Fitting a nanobody to a RelE/StbE toxin

How does a binder cover a greasy patch that has charges all around it? Burying hydrophobic side chains is generally favorable, but pulling water away from a charged group is costly unless a polar partner takes its place. This site posed that problem, with leucines, a methionine and a valine lying close to aspartate, glutamate and arginine.

The target was a type II toxin-antitoxin mRNA interferase toxin of the RelE/StbE family, from Desulfuromonadia: MSFRIIWHKGALNDLKQLDKPVRGRIFEKVETYLSQNPASIGKPLKENLAGMFRYRYGDYRVIYVLDLTDQTMTILEVGHRRAVYRR

The starting binder was a nanobody of 117 residues: QVQLVESGGGLVQAGDSLRLSCAASGRTSNIAAMGWFRQAPGKERERVASIILINGNTDYADSVKGRFTISRDNAKRTLYLQMNTLKPEDTAVYYCAAKVLYSRDYWGQGTQVTVSS

Predicted structure:
């Protein structure tokens, strides 16, 4: 069974900021593809905090966390893949 | 945007316990995860423990499993590291860190922990 998806309100707001075709495609990929095997399809974030994952779709990335006990995936952030946050 | 201030370090003997605190202030609403890192002289900084704030899940380095416990007081915006059964190998500067959504990571200044034989 696929993971149950929770969209955090920040991630929903991120989707609203995207062009409508891109928003629809990202939503569909998360709901129908990523949710099936999110630990395998995504990658752990390179930064030193464990438990967070990144899924790349074209020029965008989706940041999420998993709860393996509850089999839930919480989407925290959707943004452009090359967004630079200052160190 | 986010300030992290560690406290609770010191000099202790092997086998002792010590509790580190990290007070978070500023724009803390977007913190997604927090953790403790340490760096001993001549070594690279390593993750010790982390916690995902939205679901409470924790993770630990193998070297500290069973001895260290990470926790958070949501009301006080404070992260803790309970360090039990300390060993000389745990001697390091301990840093608090936060992963903030839509922002860079933030780090505290560090607190020294020295464990003598």
């Amino acid at each position: 069974m696929s993971f149950r998806i929770i969209w955090h309100k920040g991630a929903l707001n991120d989707l609203k900021q995207l062009d409508k075709p891109v928003r629809g495609r990202i939503f569909e990929k998360v709901e129908t593809y990523l949710s099936q095997n999110p630990a395998s399809i995504g990658k752990p974030l390179k930064e030193n905090l464990a438990g967070m994952f990144r899924y790349r779709y074209g020029d965008y990335r989706v940041i999420y966390v998993l709860d393996l006990t509850d089999q839930t995936m919480t989407i925290l952030e959707v943004g452009h893949r090359r967004a630079v946050y200052r160190r | 945007q986010v300030q992290l201030v560690e406290s609770g370090g010191g000099l202790v003997q092997a086998g002792d316990s010590l509790r580190l605190s990290c007070a978070a202030s500023g724009r803390t609403s977007n913190i997604a995860a927090m953790g403790w890192f340490r760096q001993a002289p001549g070594k690279e900084r390593e993750r010790v423990a982390s916690i995902i704030l939205i679901n409470g899940n924790t993770d630990y380095a193998d070297s500290v499993k069973g001895r260290f416990t990470i926790s958070r007081d949501n009301a006080k915006r404070t992260l803790y590291l309970q360090m039990n059964t300390l060993k000389p190998e745990d001697t390091a500067v301990y840093y608090c860190a936060a992963k903030v959504l839509y922002s860079r990571d933030y780090w505290g200044q560090g607190t020294q922990v020295t464990v003598s034989s």

None of these binders was made or tested, and all structures and outcomes were computed. Each candidate carried one mutation and was compared with the incumbent, the best design up to that point.

1. Lys99Tyr changed a residue in CDR3, the binder's third variable loop, where lysine had rested against the target's Met52. The prediction was that this made the binder more potent than the starting design, and the candidate became the incumbent. Tyrosine kept Met52 and added the target's Leu45 and Leu49. An aromatic ring probably suited this hydrophobic cluster better than a charged chain, enough to outweigh two losses: binder Ala32 left Met52, and binder Asn57 lost its hydrogen bond to the target's Leu66 backbone.

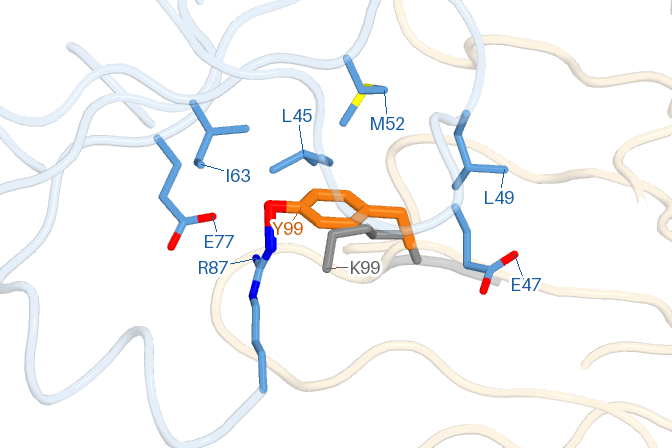
Lys99Tyr, with the old side chain in gray, the new one in orange, and target residues including Leu45, Leu49 and Met52 in blue. In every panel, a dashed line is a polar contact in that particular model; only those that persist from model to model count as bonds in the text.

2. Tyr102Phe removed the hydroxyl from a CDR3 tyrosine that had hydrogen-bonded to the target's Asp14 and lain against Asp14 and Glu77. The complex was predicted to be looser, so the incumbent stayed. Phenylalanine still touched both acids, and its backbone and binder Tyr99 each gained a hydrogen bond to Glu77. The bond to Asp14 was gone, however, which suggested that this carboxylate needed a polar partner.

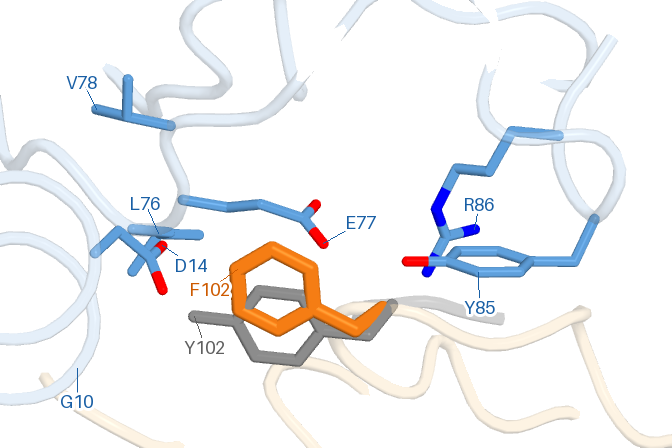
Tyr102Phe beside the target's Gly10, Asp14, Glu77 and Tyr85.

3. Leu101Ile rearranged a CDR3 side chain that had leaned on the target's Leu76. With this mutation, engagement was expected to be impaired, and it was not kept. Isoleucine touched the target's Glu77 instead of Leu76, while binder Tyr99 gained a hydrogen bond to Glu77. Branching closer to the backbone may have kept the side chain from reaching its hydrophobic partner.

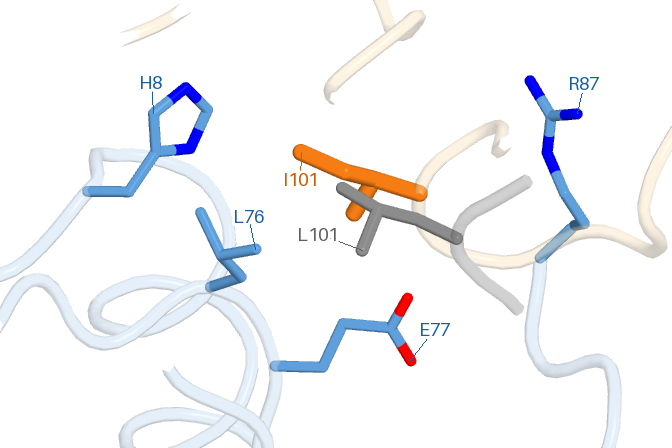
Leu101Ile with the target's His8, Leu76, Glu77 and Arg87.

4. Ile54Trp put a double ring in CDR2, where isoleucine had contacted the target's His8 and Leu76. The model suggested far lower affinity, and isoleucine remained. No reliable binding arrangement emerged, so there were no new contacts to interpret. Tryptophan may simply have been too large for the space.

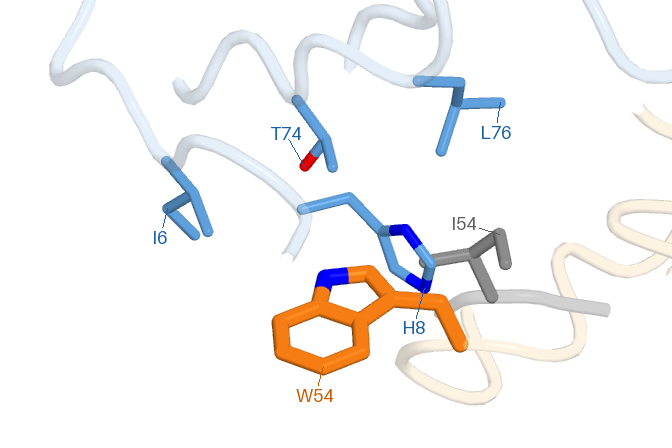
Ile54Trp with the target's Ile6, His8, Thr74 and Leu76.

5. Asp59Thr removed a negative charge from a CDR2 position that had touched the target's Ala50. The computed verdict on binding was essentially no change, and the incumbent kept its aspartate. Threonine made the same contact with Ala50, so the charge seemed to matter little here.

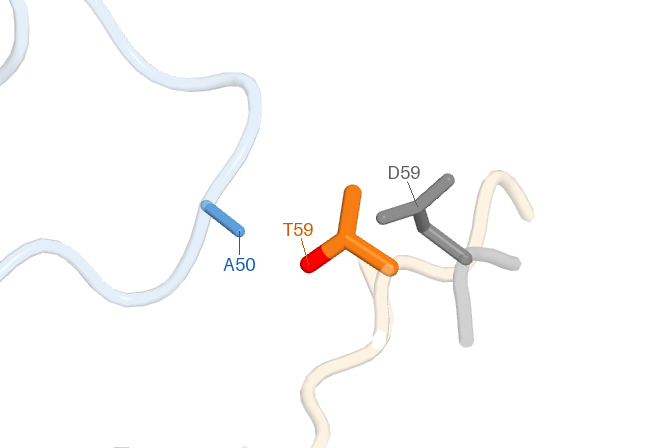
Asp59Thr next to the target's Ala50.

6. Tyr99Glu placed an acid where the CDR3 ring had covered the target's Leu45, Leu49 and Met52. Predicted binding went down sharply, and tyrosine stayed. The model could not place this binder with confidence. A plausible explanation was that glutamate gave up the ring's broad surface while bringing a charge to a hydrophobic patch.

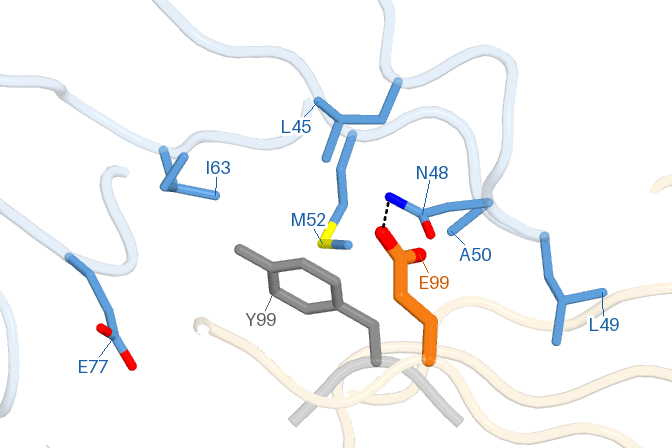
Tyr99Glu with the target's Leu45, Leu49, Met52 and Glu77.

7. Tyr102Arg introduced a positive charge in CDR3, replacing the tyrosine that had touched the target's Asp14 and Glu77 and hydrogen-bonded to the former. The binder was predicted to be more potent, and it became the incumbent. Arginine formed a salt bridge with Asp14, lay against the target's Glu77 and Tyr85, and hydrogen-bonded to the backbone of the target's Leu76. Its own backbone bonded to Glu77. A cation able to donate several hydrogen bonds appeared well matched to this acidic corner.

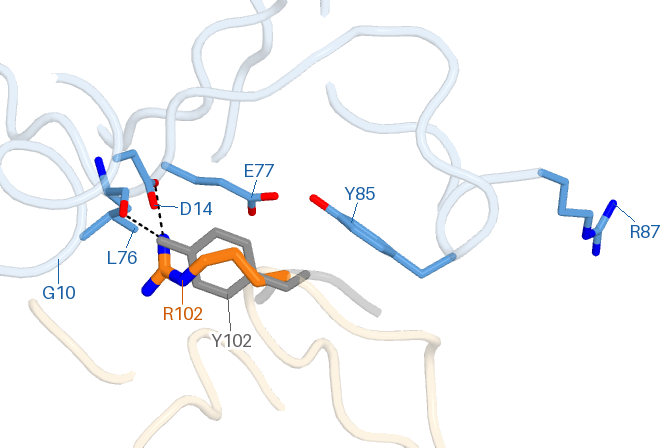
Tyr102Arg among the target's Asp14, Leu76, Glu77 and Tyr85.

8. Leu101Met gave CDR3 a longer, unbranched side chain where leucine had met the target's Leu76. The modelled complex was tighter, and the mutation joined Tyr99 and Arg102 in the incumbent. Methionine held on to Leu76 and also reached the target's His8 and Glu77. Elsewhere, binder Tyr99 gained a hydrogen bond to Glu77, and binder Asp105 formed a salt bridge with the target's Arg87. Flexibility probably let methionine add contacts where isoleucine had only traded them.

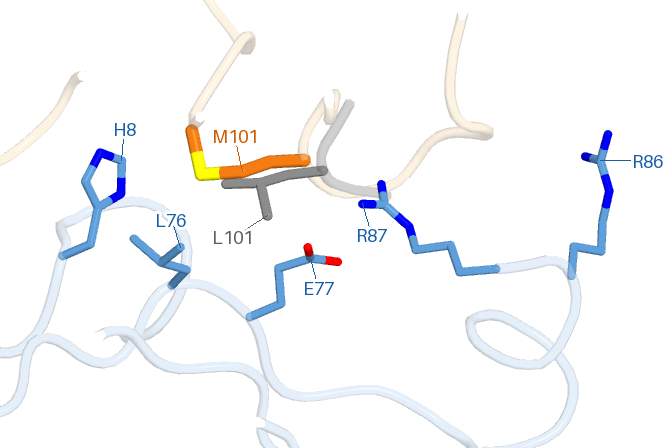
Leu101Met beside the target's His8, Leu76 and Glu77.

9. Arg102Lys exchanged one cation for another in CDR3. Arginine had touched the target's Gly10 and Glu77, paired with Asp14, and hydrogen-bonded to the Leu76 backbone and, through its own backbone, to Glu77. Engagement was expected to suffer with lysine, so arginine stayed. Lysine preserved the Asp14 salt bridge and the Glu77 bond but lost the bond to Leu76, and binder Asp105 lost its bridge to target Arg87. Arginine's forked tip apparently offered something beyond charge.

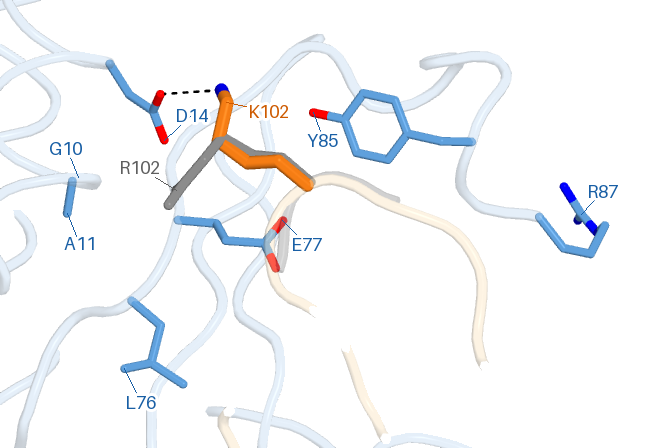
Arg102Lys with the target's Gly10, Asp14, Leu76 and Glu77.

10. Tyr99Asn put a small amide in place of the CDR3 ring, which by then contacted the target's Leu45, Met52 and Arg87 and hydrogen-bonded to Glu77. The model put affinity far below the incumbent's, and the candidate was dropped. Asparagine retained only Met52. Although capable of hydrogen bonding, it was probably too short to span the patch and reach Glu77.

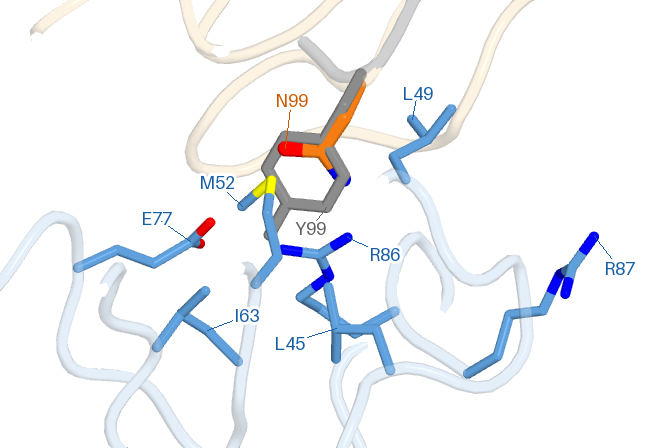
Tyr99Asn with the target's Leu45, Met52, Glu77 and Arg87.

11. Ala32Tyr enlarged a CDR1 residue that had only grazed the target's Leu76. The predicted result was a large loss of binding, and alanine stayed. The new ring contacted the target's Met52 and Leu76 and hydrogen-bonded to its Glu77 and Arg86. Meanwhile, binder Arg102 lost its bond to the Leu76 backbone, and binder Asp105 its bridge to target Arg87. The added contacts may have come at the expense of more valuable ones in CDR3.

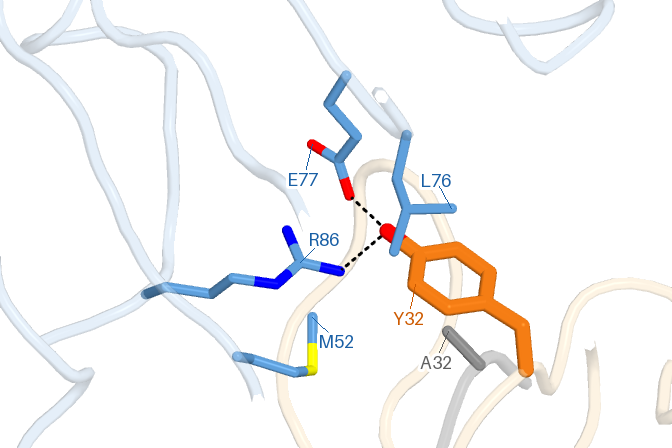
Ala32Tyr beside the target's Met52, Leu76, Glu77 and Arg86.

12. Ser50Leu added hydrophobic bulk in CDR2, where serine had sat against the target's Leu49. Computed binding went down, leaving the incumbent in place. Leucine touched the target's Leu49 and Ala50, while binder Phe37 gained target Asn48 and binder Tyr99 regained Leu49. However, the salt bridge from binder Asp105 to target Arg87 disappeared. The larger side chain may have shifted how the nanobody sat.

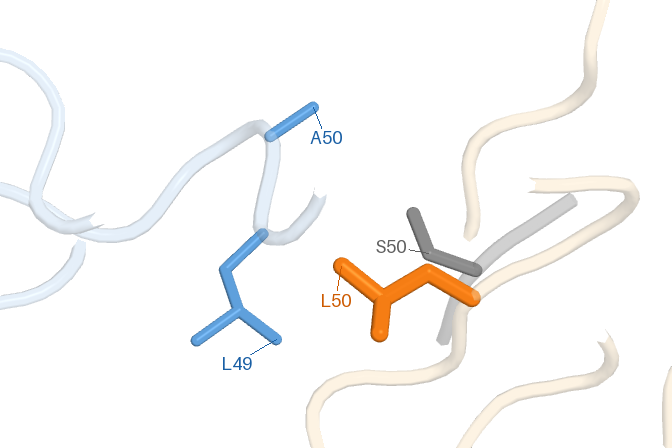
Ser50Leu next to the target's Leu49 and Ala50.

13. Asn55Met replaced a polar CDR2 residue that had brushed the target's Val65, Leu66 and Asp67. The mutation was predicted to make the binder less potent and was set aside. Methionine settled against Val65 and Asp67, and binder Tyr99 picked up target Leu49. In exchange, binder Met101 lost target Glu77 and binder Asp105 lost its bridge to target Arg87. Closer contact in CDR2 possibly came at a cost to CDR3.

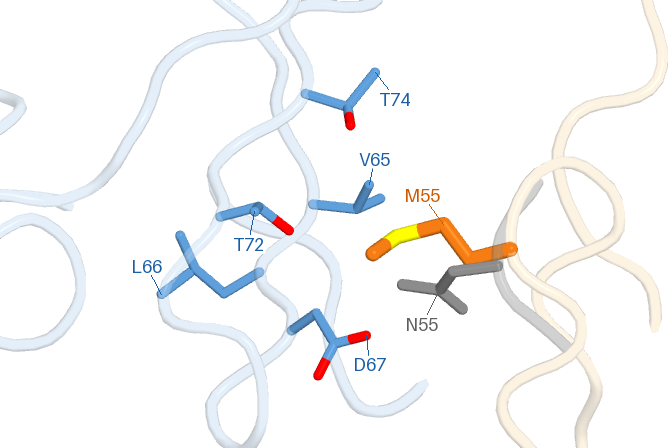
Asn55Met with the target's Val65, Leu66 and Asp67.

14. Tyr99Phe removed just the hydroxyl from the CDR3 residue that had touched the target's Leu45, Met52 and Arg87 and bonded to Glu77. The predicted complex was looser than the incumbent's, so tyrosine remained. Phenylalanine kept the ring contacts but could not make the hydrogen bond, and binder Met101 also lost touch with Glu77. The penalty was smaller than for asparagine, suggesting that both ring and hydroxyl contributed.

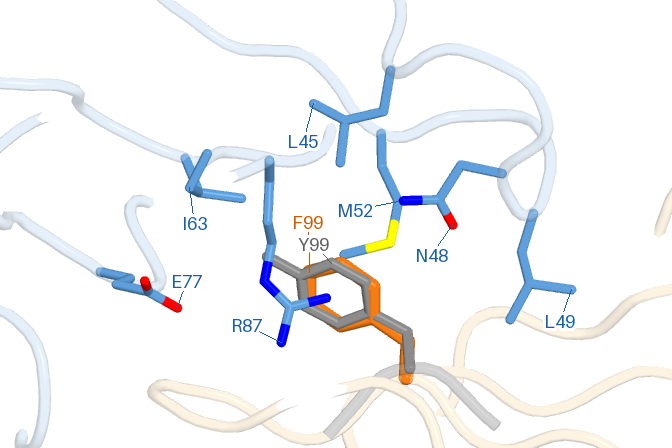
Tyr99Phe among the target's Leu45, Met52, Glu77 and Arg87.

15. Ser103Trp enlarged a CDR3 residue whose backbone had hydrogen-bonded to the target's Arg87. Engagement was expected to be severely impaired, and serine stayed. Tryptophan reached the target's Leu45, Arg54, Ile63 and Val84, and gains elsewhere included a salt bridge from binder Arg102 to target Glu77. Yet the backbone bond to Arg87 vanished, binder Tyr99 lost its bond to Glu77, and binder Met101 and Arg102 left target His8 and Gly10, respectively. Making room for the ring seemed to disturb the loop's fit.

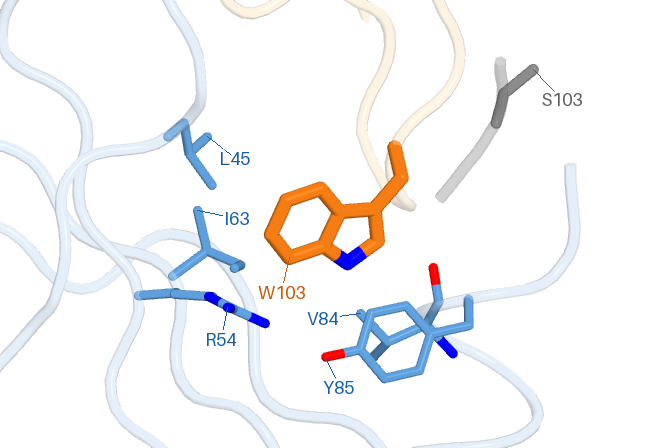
Ser103Trp, with the old binder overlaid on the new pose, near the target's Leu45, Arg54, Ile63 and Val84.

16. Val100Tyr put a ring at a CDR3 position that had made only glancing contact with the target's Arg87. The model suggested much lower affinity, and valine was retained. Tyrosine found no lasting partner on the target, while binder Tyr99 gained target Leu49 and binder Met101 lost target Glu77. These modest shifts did not explain so large a drop.

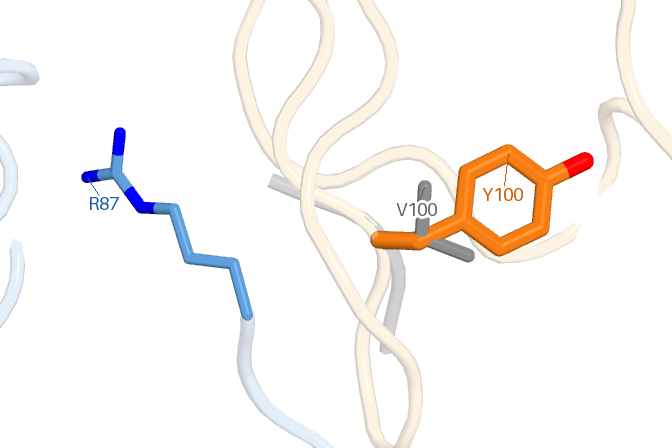
Val100Tyr with the target's Arg87.

The best design combined Lys99Tyr, Leu101Met and Tyr102Arg. It was predicted to bind far better than the starting nanobody, although its interface was modelled with only moderate confidence.

Its sequence was: QVQLVESGGGLVQAGDSLRLSCAASGRTSNIAAMGWFRQAPGKERERVASIILINGNTDYADSVKGRFTISRDNAKRTLYLQMNTLKPEDTAVYYCAAYVMRSRDYWGQGTQVTVSS

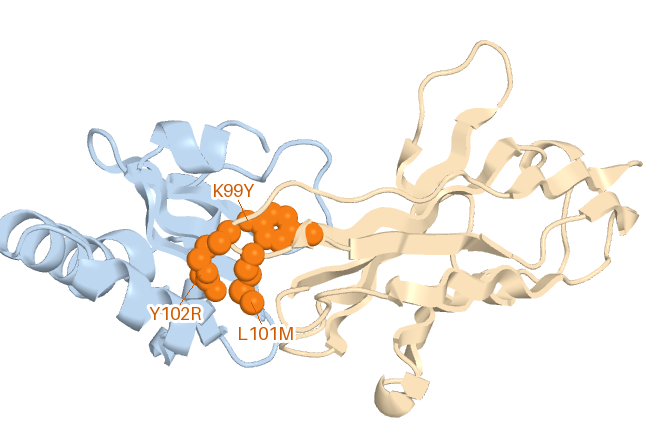
The whole final complex, with the target in pale blue, the binder in pale orange, and the mutated side chains Tyr99, Met101 and Arg102 as orange spheres.

What did this target want from a binder? The predictions favored a CDR3 that served both the hydrophobic patch and its charged neighbors. At binder position 99, that meant a ring to cover the target's Leu45 and Met52, with a hydroxyl for Glu77. Position 101 did best with a flexible hydrophobic chain spanning the target's His8, Leu76 and Glu77. Position 102 favored arginine, which paired with the target's Asp14 while also bonding to the Leu76 backbone. Binder Ser103 and Asp105 held the target's Arg87.

Around that core, the binder's Ala33, Phe37 and Ser50 met target Leu49, its Ile52 and Ile54 covered target Met52, Val65 and Leu76, and its Arg47 bonded to the backbone of target Asn48. Binder position 59 accepted either aspartate or threonine. The predictions disfavored charged or short polar residues at 99, isoleucine at 101, and leaving Asp14 without a polar partner at 102. They also went against leucine at 50 and methionine at 55, and strongly against large aromatics at 32, 54, 100 and 103. Where that extra bulk made new contacts, it also cost existing ones in CDR3.